Mutating an antibody Fv against a Solitalea canadensis DUF3888 protein

The target, a DUF3888 domain-containing protein from Solitalea canadensis: MKSRKYGFILVVILIFCLNYKDCFSQTMDSVRVYAVHMNILYRWSLTKALIPGAVEPIVLTDSNRLNKLYSSIIDSVRTGKGKKIKSNYPFDLRLYFEFFENGMVTKEIGFTAQNEMFVNRCLYPYDKQKLKCLDEYIPDLTVTLGVK

The starting Fv: VH: QVQLQQSDAELVKPGASVKISCKASGYTFTNSRTHWAKQKPEQGLEWIGYIRPSEGIIKYNEKFKGKATLTADKSSSTAYMQLNSLTSEDSAVYFCKRSHEDHWGQGTTLTVSS VL: DIQMTQSPASLSVSVGETVTITCRASENLEYTVAWYQQKQGKSPQLLVYAVFLLKDGVPSRFSGSGSGTQYSLKINSLQSEDFGSYYCQHRGPDYSTFGGGTRLEIK

The two are predicted to dock like this:
Amino acid sequence: MKSRKYGFILVVILIFCLNYKDCFSQTMDSVRVYAVHMNILYRWSLTKALIPGAVEPIVLTDSNRLNKLYSSIIDSVRTGKGKKIKSNYPFDLRLYFEFFENGMVTKEIGFTAQNEMFVNRCLYPYDKQKLKCLDEYIPDLTVTLGVK
Amino acid sequence: QVQLQQSDAELVKPGASVKISCKASGYTFTNSRTHWAKQKPEQGLEWIGYIRPSEGIIKYNEKFKGKATLTADKSSSTAYMQLNSLTSEDSAVYFCKRSHEDHWGQGTTLTVSS
Amino acid sequence: DIQMTQSPASLSVSVGETVTITCRASENLEYTVAWYQQKQGKSPQLLVYAVFLLKDGVPSRFSGSGSGTQYSLKINSLQSEDFGSYYCQHRGPDYSTFGGGTRLEIK
């Protein structure tokens, strides 16, 4: 009887933990998107710290579409294996995404003036033409970027 | 050429409402924030809020909640700010502005006088 | 809410002098401070953004600086066309706050 009770309680806890985990994995609540023309010239590198002072973000809050946006970038725009970035890598941004979960940035994606793409702390090759697929989520993004 | 053309100066009585317009041209109006600011004579600028028409996103300075109502007409590329329950403290020049870009409307002078 | 306290409120100076206008933020900021010039009866015009980046066409005698809670606009070798009002701005992600302004009068 005691052994049966502990077995049942363990199964209930496991089921609850699995359901609880699945519920939290769908709580991406917003993204900030900073975008300027890919070919614009600045006198200084437009770093993560500087871009909020120079570029007004587009804020998206449709949680149903945020996972699809992220997947479109990772699965369609990115084209190869990543290479880890040095801690002092000189970013010069033109397109920058901050994905929020519970008020905190959990994922970052950036695109540089040097046609580099990063996801968090890794550089990736990417297909610039595939940025068009993001216009579904961010109207006229490629017009803003000056990408055909 | 980017242009923001605001409606003409208004002279109104206390307690009335007024609706100021800001017609945009030369850019994609629906994907840009249109900001509004207030400038009283011999005083500084106050940020009122913004509207982004594509999603209907509106943000207000807490000071102006209930005073100002921001709307937009996508088909005419026109932003509007309605000011309610007017008092002499609402007498000011009001500006609309495109995003962080250096594109401002010419200003609309509001005079609230009994 | 972030407040921007600008000083001085007014200043009378001669052509050729150097002027510094300051803004104190109510909390530590990053690179989200801008500076505007406004001529009487006109809309404001952007001079500096991201603390120190000059807008294209702005003369190099203008410079921005600062960090933390203290930010400055400096005008070297003042010219007669530089008179008017100057405003700092904090550019938040979903809000904005202006300083109270500085009226610059040419002696």
């Amino acid at each position: 009887m005691k052994s049966r009770k502990y077995g049942f309680i363990l199964v209930v806890i496991l089921i609850f933990c699995l359901n609880y985990k699945d519920c939290f994995s769908q709580t991406m609540d917003s993204v900030r998107v900073y975008a300027v023309h890919m070919n614009i010239l600045y006198r200084w590198s437009l770093t993560k710290a500087l871009i909020p002072g120079a570029v007004e973000p587009i804020v998206l809050t449709d949680s149903n579409r945020l996972n699809k946006l992220y997947s479109s970038i990772i699965d369609s725009v990115r084209t190869g294996k990543g290479k880890k970035i040095k801690s002092n890598y000189p970013f010069d941004l033109r397109l920058y995404f901050e994905f929020f979960e519970n008020g905190m940035v959990t994922k970052e994606i950036g695109f540089t003036a040097q046609n580099e793409m990063f996801v968090n702390r890794c550089l990736y090759p990417y297909d610039k033409q595939k940025l068009k697929c993001l216009d579904e989520y961010i109207p006229d993004l490629t017009v803003t970027l000056g990408v055909k | 050429q980017v242009q923001l053309q605001q409606s003409d100066a208004e002279l109104v009585k206390p307690g009335a409402s007024v609706k100021i317009s800001c017609k945009a041209s030369g850019y994609t109006f629906t994907n840009s924030r249109t900001h509004w600011a207030k400038q009283k004579p011999e005083q500084g600028l106050e940020w009122i809020g913004y509207i982004r028409p594509s999603e209907g996103i509106i943000k207000y300075n807490e000071k102006f909640k209930g005073k100002a109502t921001l709307t937009a007409d996508k088909s005419s590329s026109t932003a509007y700010m309605q000011l309610n329950s007017l008092t002499s403290e609402d007498s000011a020049v009001y500006f609309c502005k495109r995003s962080h870009e250096d594109h401002w409307g010419q200003g609309t002078t509001l005079t609230v006088s009994s | 809410d972030i407040q921007m306290t600008q000083s001085p409120a007014s200043l009378s100076v001669s052509v050729g002098e150097t002027v510094t206008i300051t803004c104190r933020a109510s909390e530590n900021l990053e690179y989200t401070v801008a500076w505007y010039q406004q001529k009487q009866g006109k809309s404001p015009q952007l001079l500096v953004y991201a603390v120190f980046l000059l807008k294209d066409g702005v003369p190099s005698r203008f410079s921005g600086s600062g960090s933390g809670t203290q930010y400055s606009l400096k005008i070297n070798s003042l010219q007669s066309e530089d008179f008017g009002s100057y405003y700092c701005q904090h550019r938040g992600p979903d809000y904005s706050t202006f300083g109270g302004g500085t009226r610059l009068e040419i002696k």

Residues are numbered sequentially along each chain, not by an antibody scheme. At the start, the light chain lies mainly against target Trp44 and the stretch from Ala49 to Ala54. The heavy chain covers target Val55 to Ile58, surrounds Glu56 with polar side chains, and reaches the backbone of Pro139. Nothing here is measured: all structures and effects on binding come from a model. The baseline is the best design so far, initially the starting Fv.

What does light-chain Y49H do?

Prediction: The calculation strongly disfavors it. Light-chain Tyr49, a framework residue, rests against target Ala54, and with histidine there the complex has no reliable model. A smaller, more polar ring may cover the alanine less well.

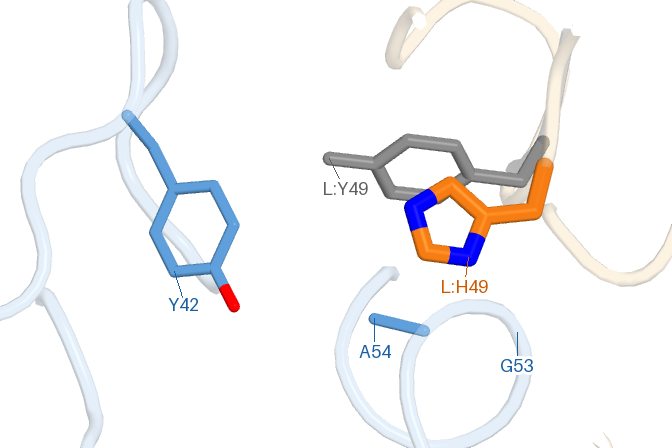
Light-chain Y49H, with the old side chain in gray, the new one in orange, and target Tyr42, Gly53 and Ala54 in blue. Throughout, dashed lines are the polar contacts of just the one model drawn; the text follows the consensus of the predictions, so the two can differ.

How does light-chain R91N fare?

Prediction: It comes out far behind. Light-chain Arg91 hydrogen-bonds to the backbone of target Gly53. Asparagine can also donate a hydrogen bond but may be too short to reach, though the mutant's placement is too uncertain to tell.

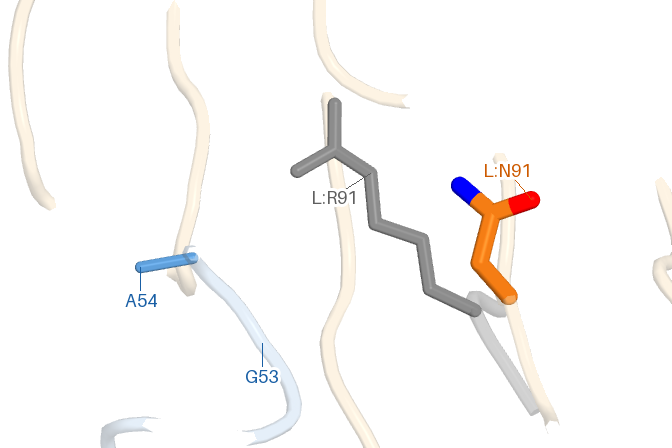
Light-chain R91N, overlaid on the baseline pose, beside target Gly53 and Ala54.

What follows from heavy-chain R33I?

Prediction: The effect is strongly negative. Heavy-chain Arg33 lies against target Glu56, forms a salt bridge with it, and hydrogen-bonds to the backbone of target Pro57. An isoleucine side chain can make neither polar interaction, which plausibly explains why no dependable complex emerges.

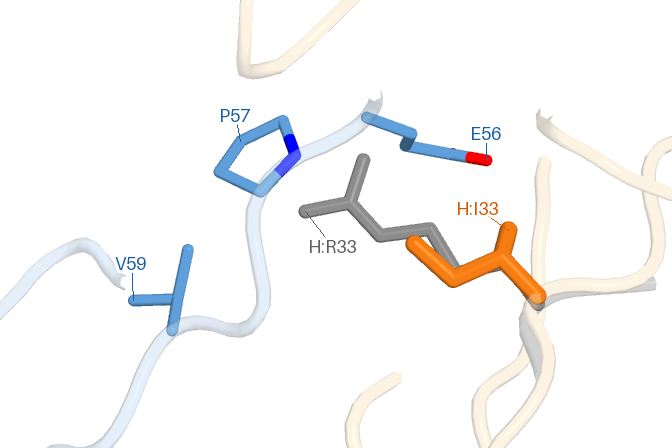
Heavy-chain R33I, overlaid on the baseline pose, with target Glu56, Pro57 and Val59.

What if heavy-chain S99R is combined with light-chain Y31L and F52V?

Prediction: This mutant is inferior by the score. In the baseline, heavy-chain Ser99 hydrogen-bonds to target Glu56. Light-chain Tyr31 contacts target Ala49 and Leu50 and shares a backbone hydrogen bond with Gly53, while light-chain Phe52 meets target Trp44 and Leu50. Losing two aromatic rings or adding a bulky arginine could each be costly, but the new contacts are uncertain and no single mutation can be blamed.

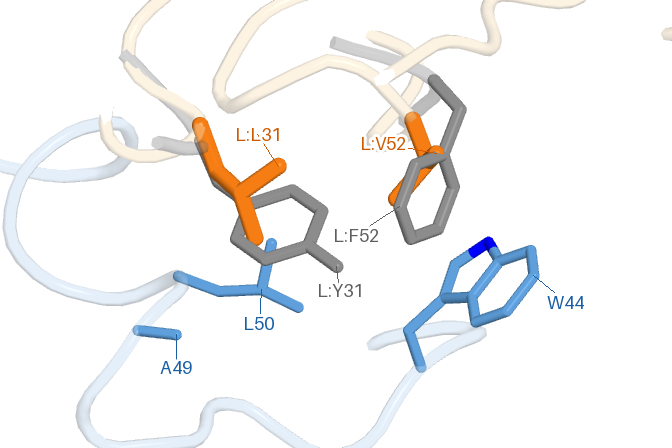
Light-chain Y31L and F52V near target Trp44, Ala49 and Leu50.

How does light-chain P93E compare?

Prediction: It is computed to be highly unfavorable. Light-chain Pro93 sits against target Arg32. Glutamate could in principle pair with that arginine, yet the model settles on no clear arrangement. Proline's restraint on the CDR-L3 loop may matter more than a complementary charge.

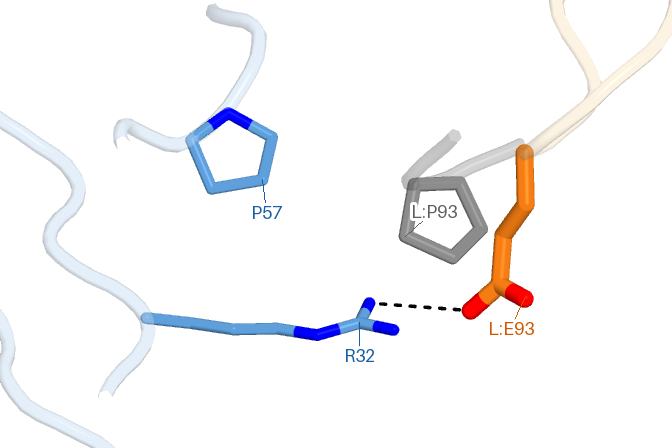
Light-chain P93E with target Arg32 and Pro57.

What is the effect of light-chain L53V?

Prediction: The mutant falls far behind the baseline. Light-chain Leu53 leans on target Trp44. Valine is also hydrophobic but shorter, so it may not span the gap; there is no trustworthy pose to confirm this.

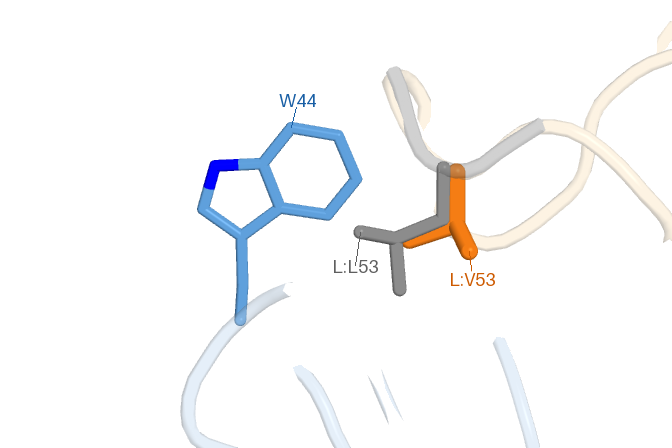
Light-chain L53V, overlaid on the baseline pose, beside target Trp44.

What about light-chain R91M?

Prediction: It is heavily disfavored by the calculation. Methionine keeps much of arginine's length but cannot donate the hydrogen bond to target Gly53, and the docking becomes uncertain. Together with R91N, this suggests that the position needs both reach and a donor.

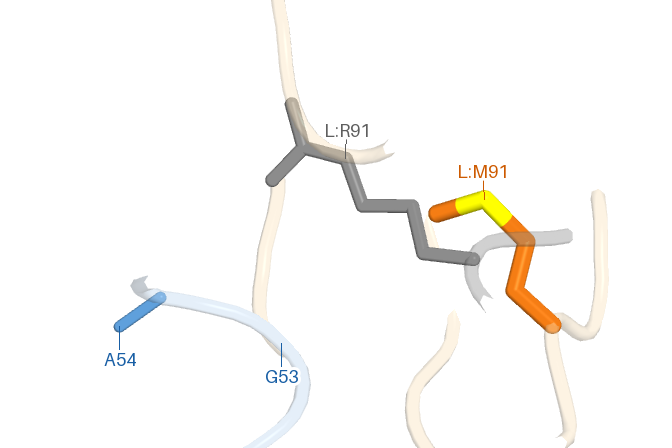
Light-chain R91M with target Gly53 and Ala54.

How does heavy-chain R33E do alongside light-chain T32V and L53V?

Prediction: The combination is far inferior by the score, and its geometry is unresolved. Glutamate puts a like charge where arginine pairs with target Glu56, while the valines alter the residues touching target Pro52 and Trp44. L53V is already very costly alone, so the result cannot be assigned to charge repulsion.

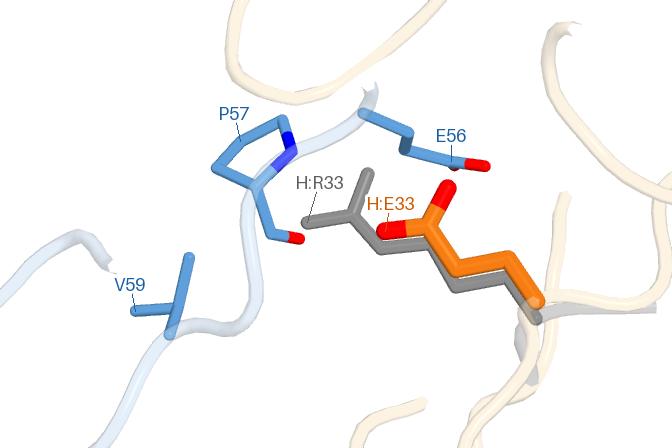
Heavy-chain R33E, overlaid on the baseline pose, with target Glu56, Pro57 and Val59.

What happens with heavy-chain S99T?

Prediction: The effect is negative. Threonine retains a hydroxyl like the one serine offers target Glu56, but the Fv is no longer placed with confidence. The added methyl group may crowd this spot.

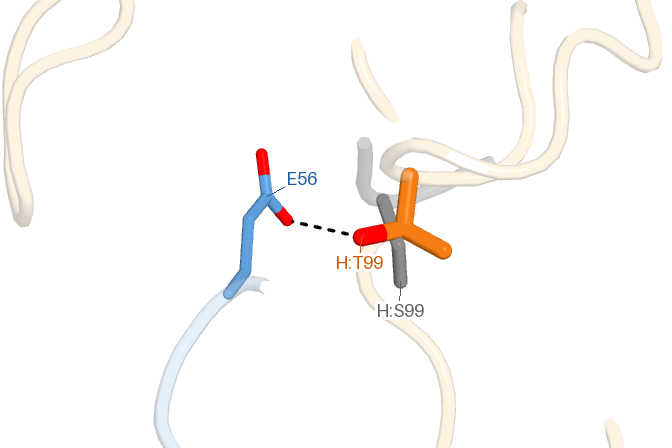
Heavy-chain S99T beside target Glu56.

And with heavy-chain S99N?

Prediction: It is computed to be very unfavorable. An amide could replace serine's hydrogen bond to target Glu56, but no reliable structure shows it doing so. Extra bulk is again a possible cause.

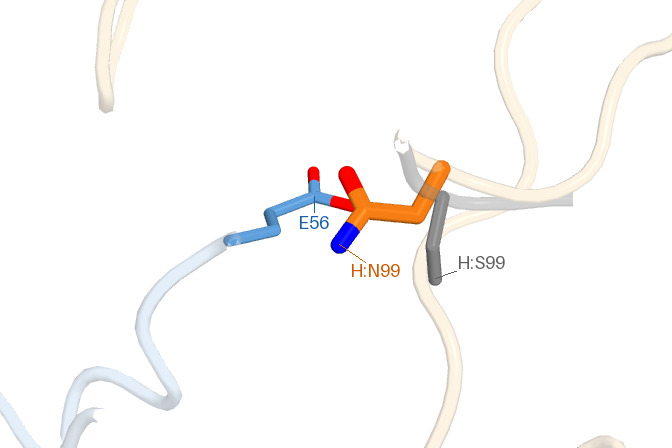
Heavy-chain S99N, overlaid on the baseline pose, beside target Glu56.

How does heavy-chain S99G fare?

Prediction: It comes out ahead and becomes the baseline. Glycine gives up the hydrogen bond and only grazes target Glu56, so the contacts do not explain the gain. Since every mutant with a larger residue here falls behind, space or backbone freedom may count for more than that bond.

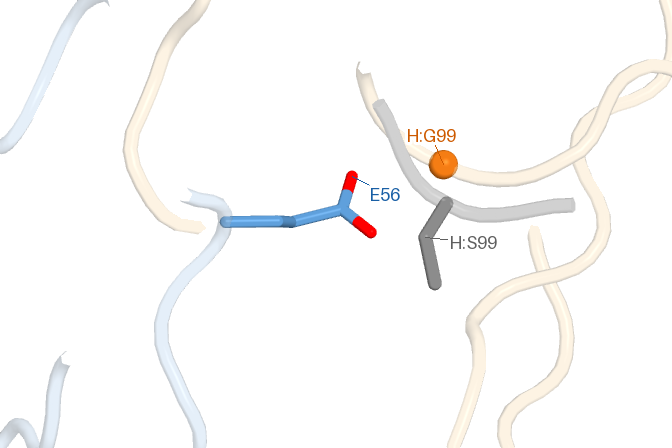
Heavy-chain S99G beside target Glu56.

What does light-chain L53M do on this baseline?

Prediction: It is favored by the calculation and is carried forward. Where leucine touches target Trp44, methionine touches both Trp44 and Tyr42. A long, flexible side chain seems to suit these aromatic rings, in keeping with the setback from the shorter valine.

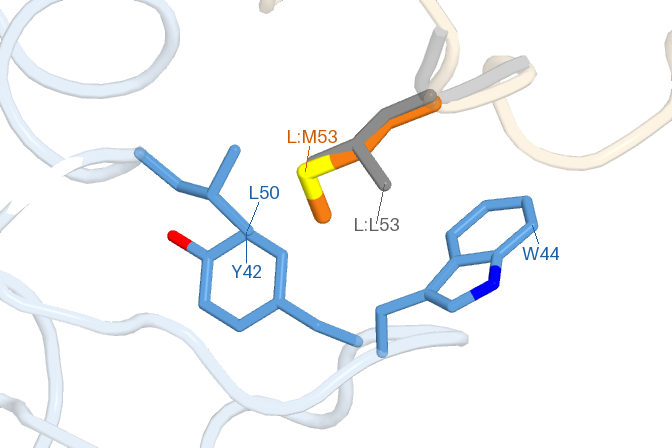
Light-chain L53M with target Tyr42, Trp44 and Leu50.

What comes of adding heavy-chain H100Y?

Prediction: The effect is positive, and the mutation joins the baseline. Tyrosine keeps histidine's contacts with target Val55 and Glu56 and extends to Ala54, probably because its larger ring covers more surface. Elsewhere, heavy-chain Glu55 comes to rest against target Pro139.

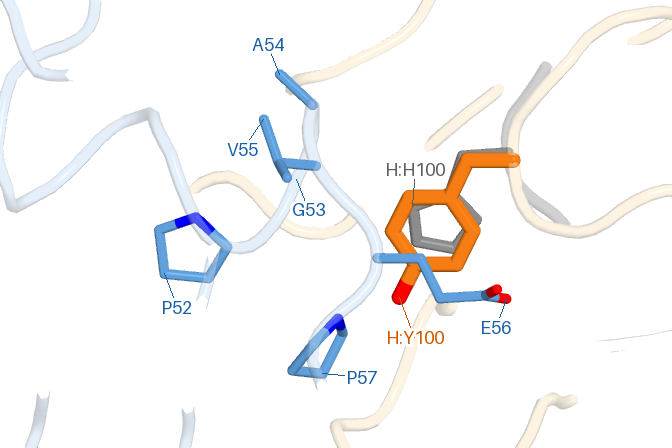
Heavy-chain H100Y with the target stretch from Pro52 to Pro57.

What if heavy-chain R52Q and E55P are made together with light-chain L54H?

Prediction: The mutant is superior by the score, and all three mutations are kept. Heavy-chain Arg52 contacts target Ile58, whereas glutamine lies against Val59 and hydrogen-bonds to its backbone, a natural pairing of an amide with a strand. Heavy-chain position 55 trades target Pro139 for Thr61. Light-chain Leu54 only brushes target Arg43, and histidine makes no lasting contact.

Other residues shift too. Heavy-chain Thr28 gains a hydrogen bond to target Asp140, and heavy-chain Asn31 meets target Ile58 and recovers its bond to the Pro139 backbone. Lost are the salt bridge of heavy-chain Arg33 to target Glu56, the backbone bond of light-chain Tyr31 to target Gly53, and the contact of light-chain Met53 with target Trp44. The gain cannot be credited to any one mutation.

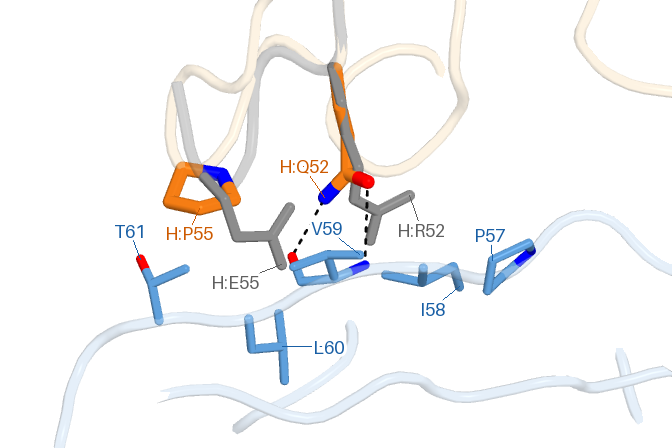
Heavy-chain R52Q and E55P, with the previous Fv overlaid on the new pose, along target Pro57 to Thr61.

This last mutant is the best overall. It carries heavy-chain R52Q, E55P, S99G and H100Y with light-chain L53M and L54H, comes out far ahead of the start in the prediction, and has a confidently modelled interface.

The final Fv: VH: QVQLQQSDAELVKPGASVKISCKASGYTFTNSRTHWAKQKPEQGLEWIGYIQPSPGIIKYNEKFKGKATLTADKSSSTAYMQLNSLTSEDSAVYFCKRGYEDHWGQGTTLTVSS VL: DIQMTQSPASLSVSVGETVTITCRASENLEYTVAWYQQKQGKSPQLLVYAVFMHKDGVPSRFSGSGSGTQYSLKINSLQSEDFGSYYCQHRGPDYSTFGGGTRLEIK

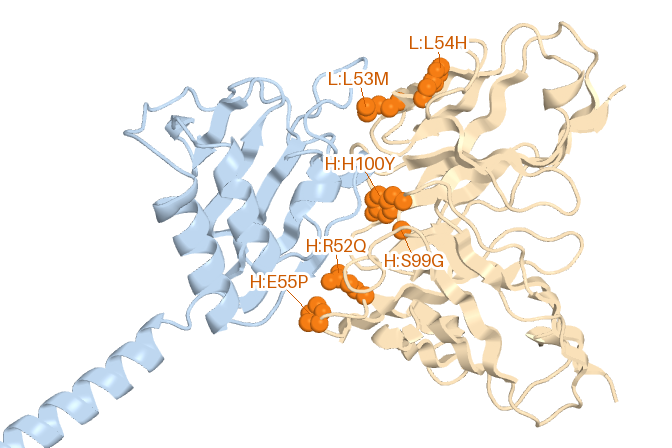
The final complex, with the target in pale blue, the Fv in pale orange, and side chains that differ from the start as orange spheres.

What does this target want from a binder?

In the light chain, the predictions favor a long hydrogen-bond donor, Arg91, at the backbone of target Gly53, along with Tyr49 against target Ala54 and Pro93 against target Arg32. The target's hydrophobic patch of Tyr42, Trp44, Ala49 and Leu50 is met by aromatic or long nonpolar side chains: light-chain Tyr31, Phe52 and Met53.

In the heavy chain, the favored design surrounds target Glu56 with Arg33, His35 and a large ring, Tyr100, next to a minimal Gly99. Heavy-chain Gln52 and Pro55 follow the target from Val59 to Thr61, though their support comes only from a combined mutant. Small polar residues, heavy-chain Thr28 and Asn31, bond to target Asp140 and Pro139.

The predictions argue against anything larger than serine at heavy-chain 99, against replacing heavy-chain Arg33 or light-chain Arg91 with the residues tried, and against light-chain His49, Val53 or Glu93.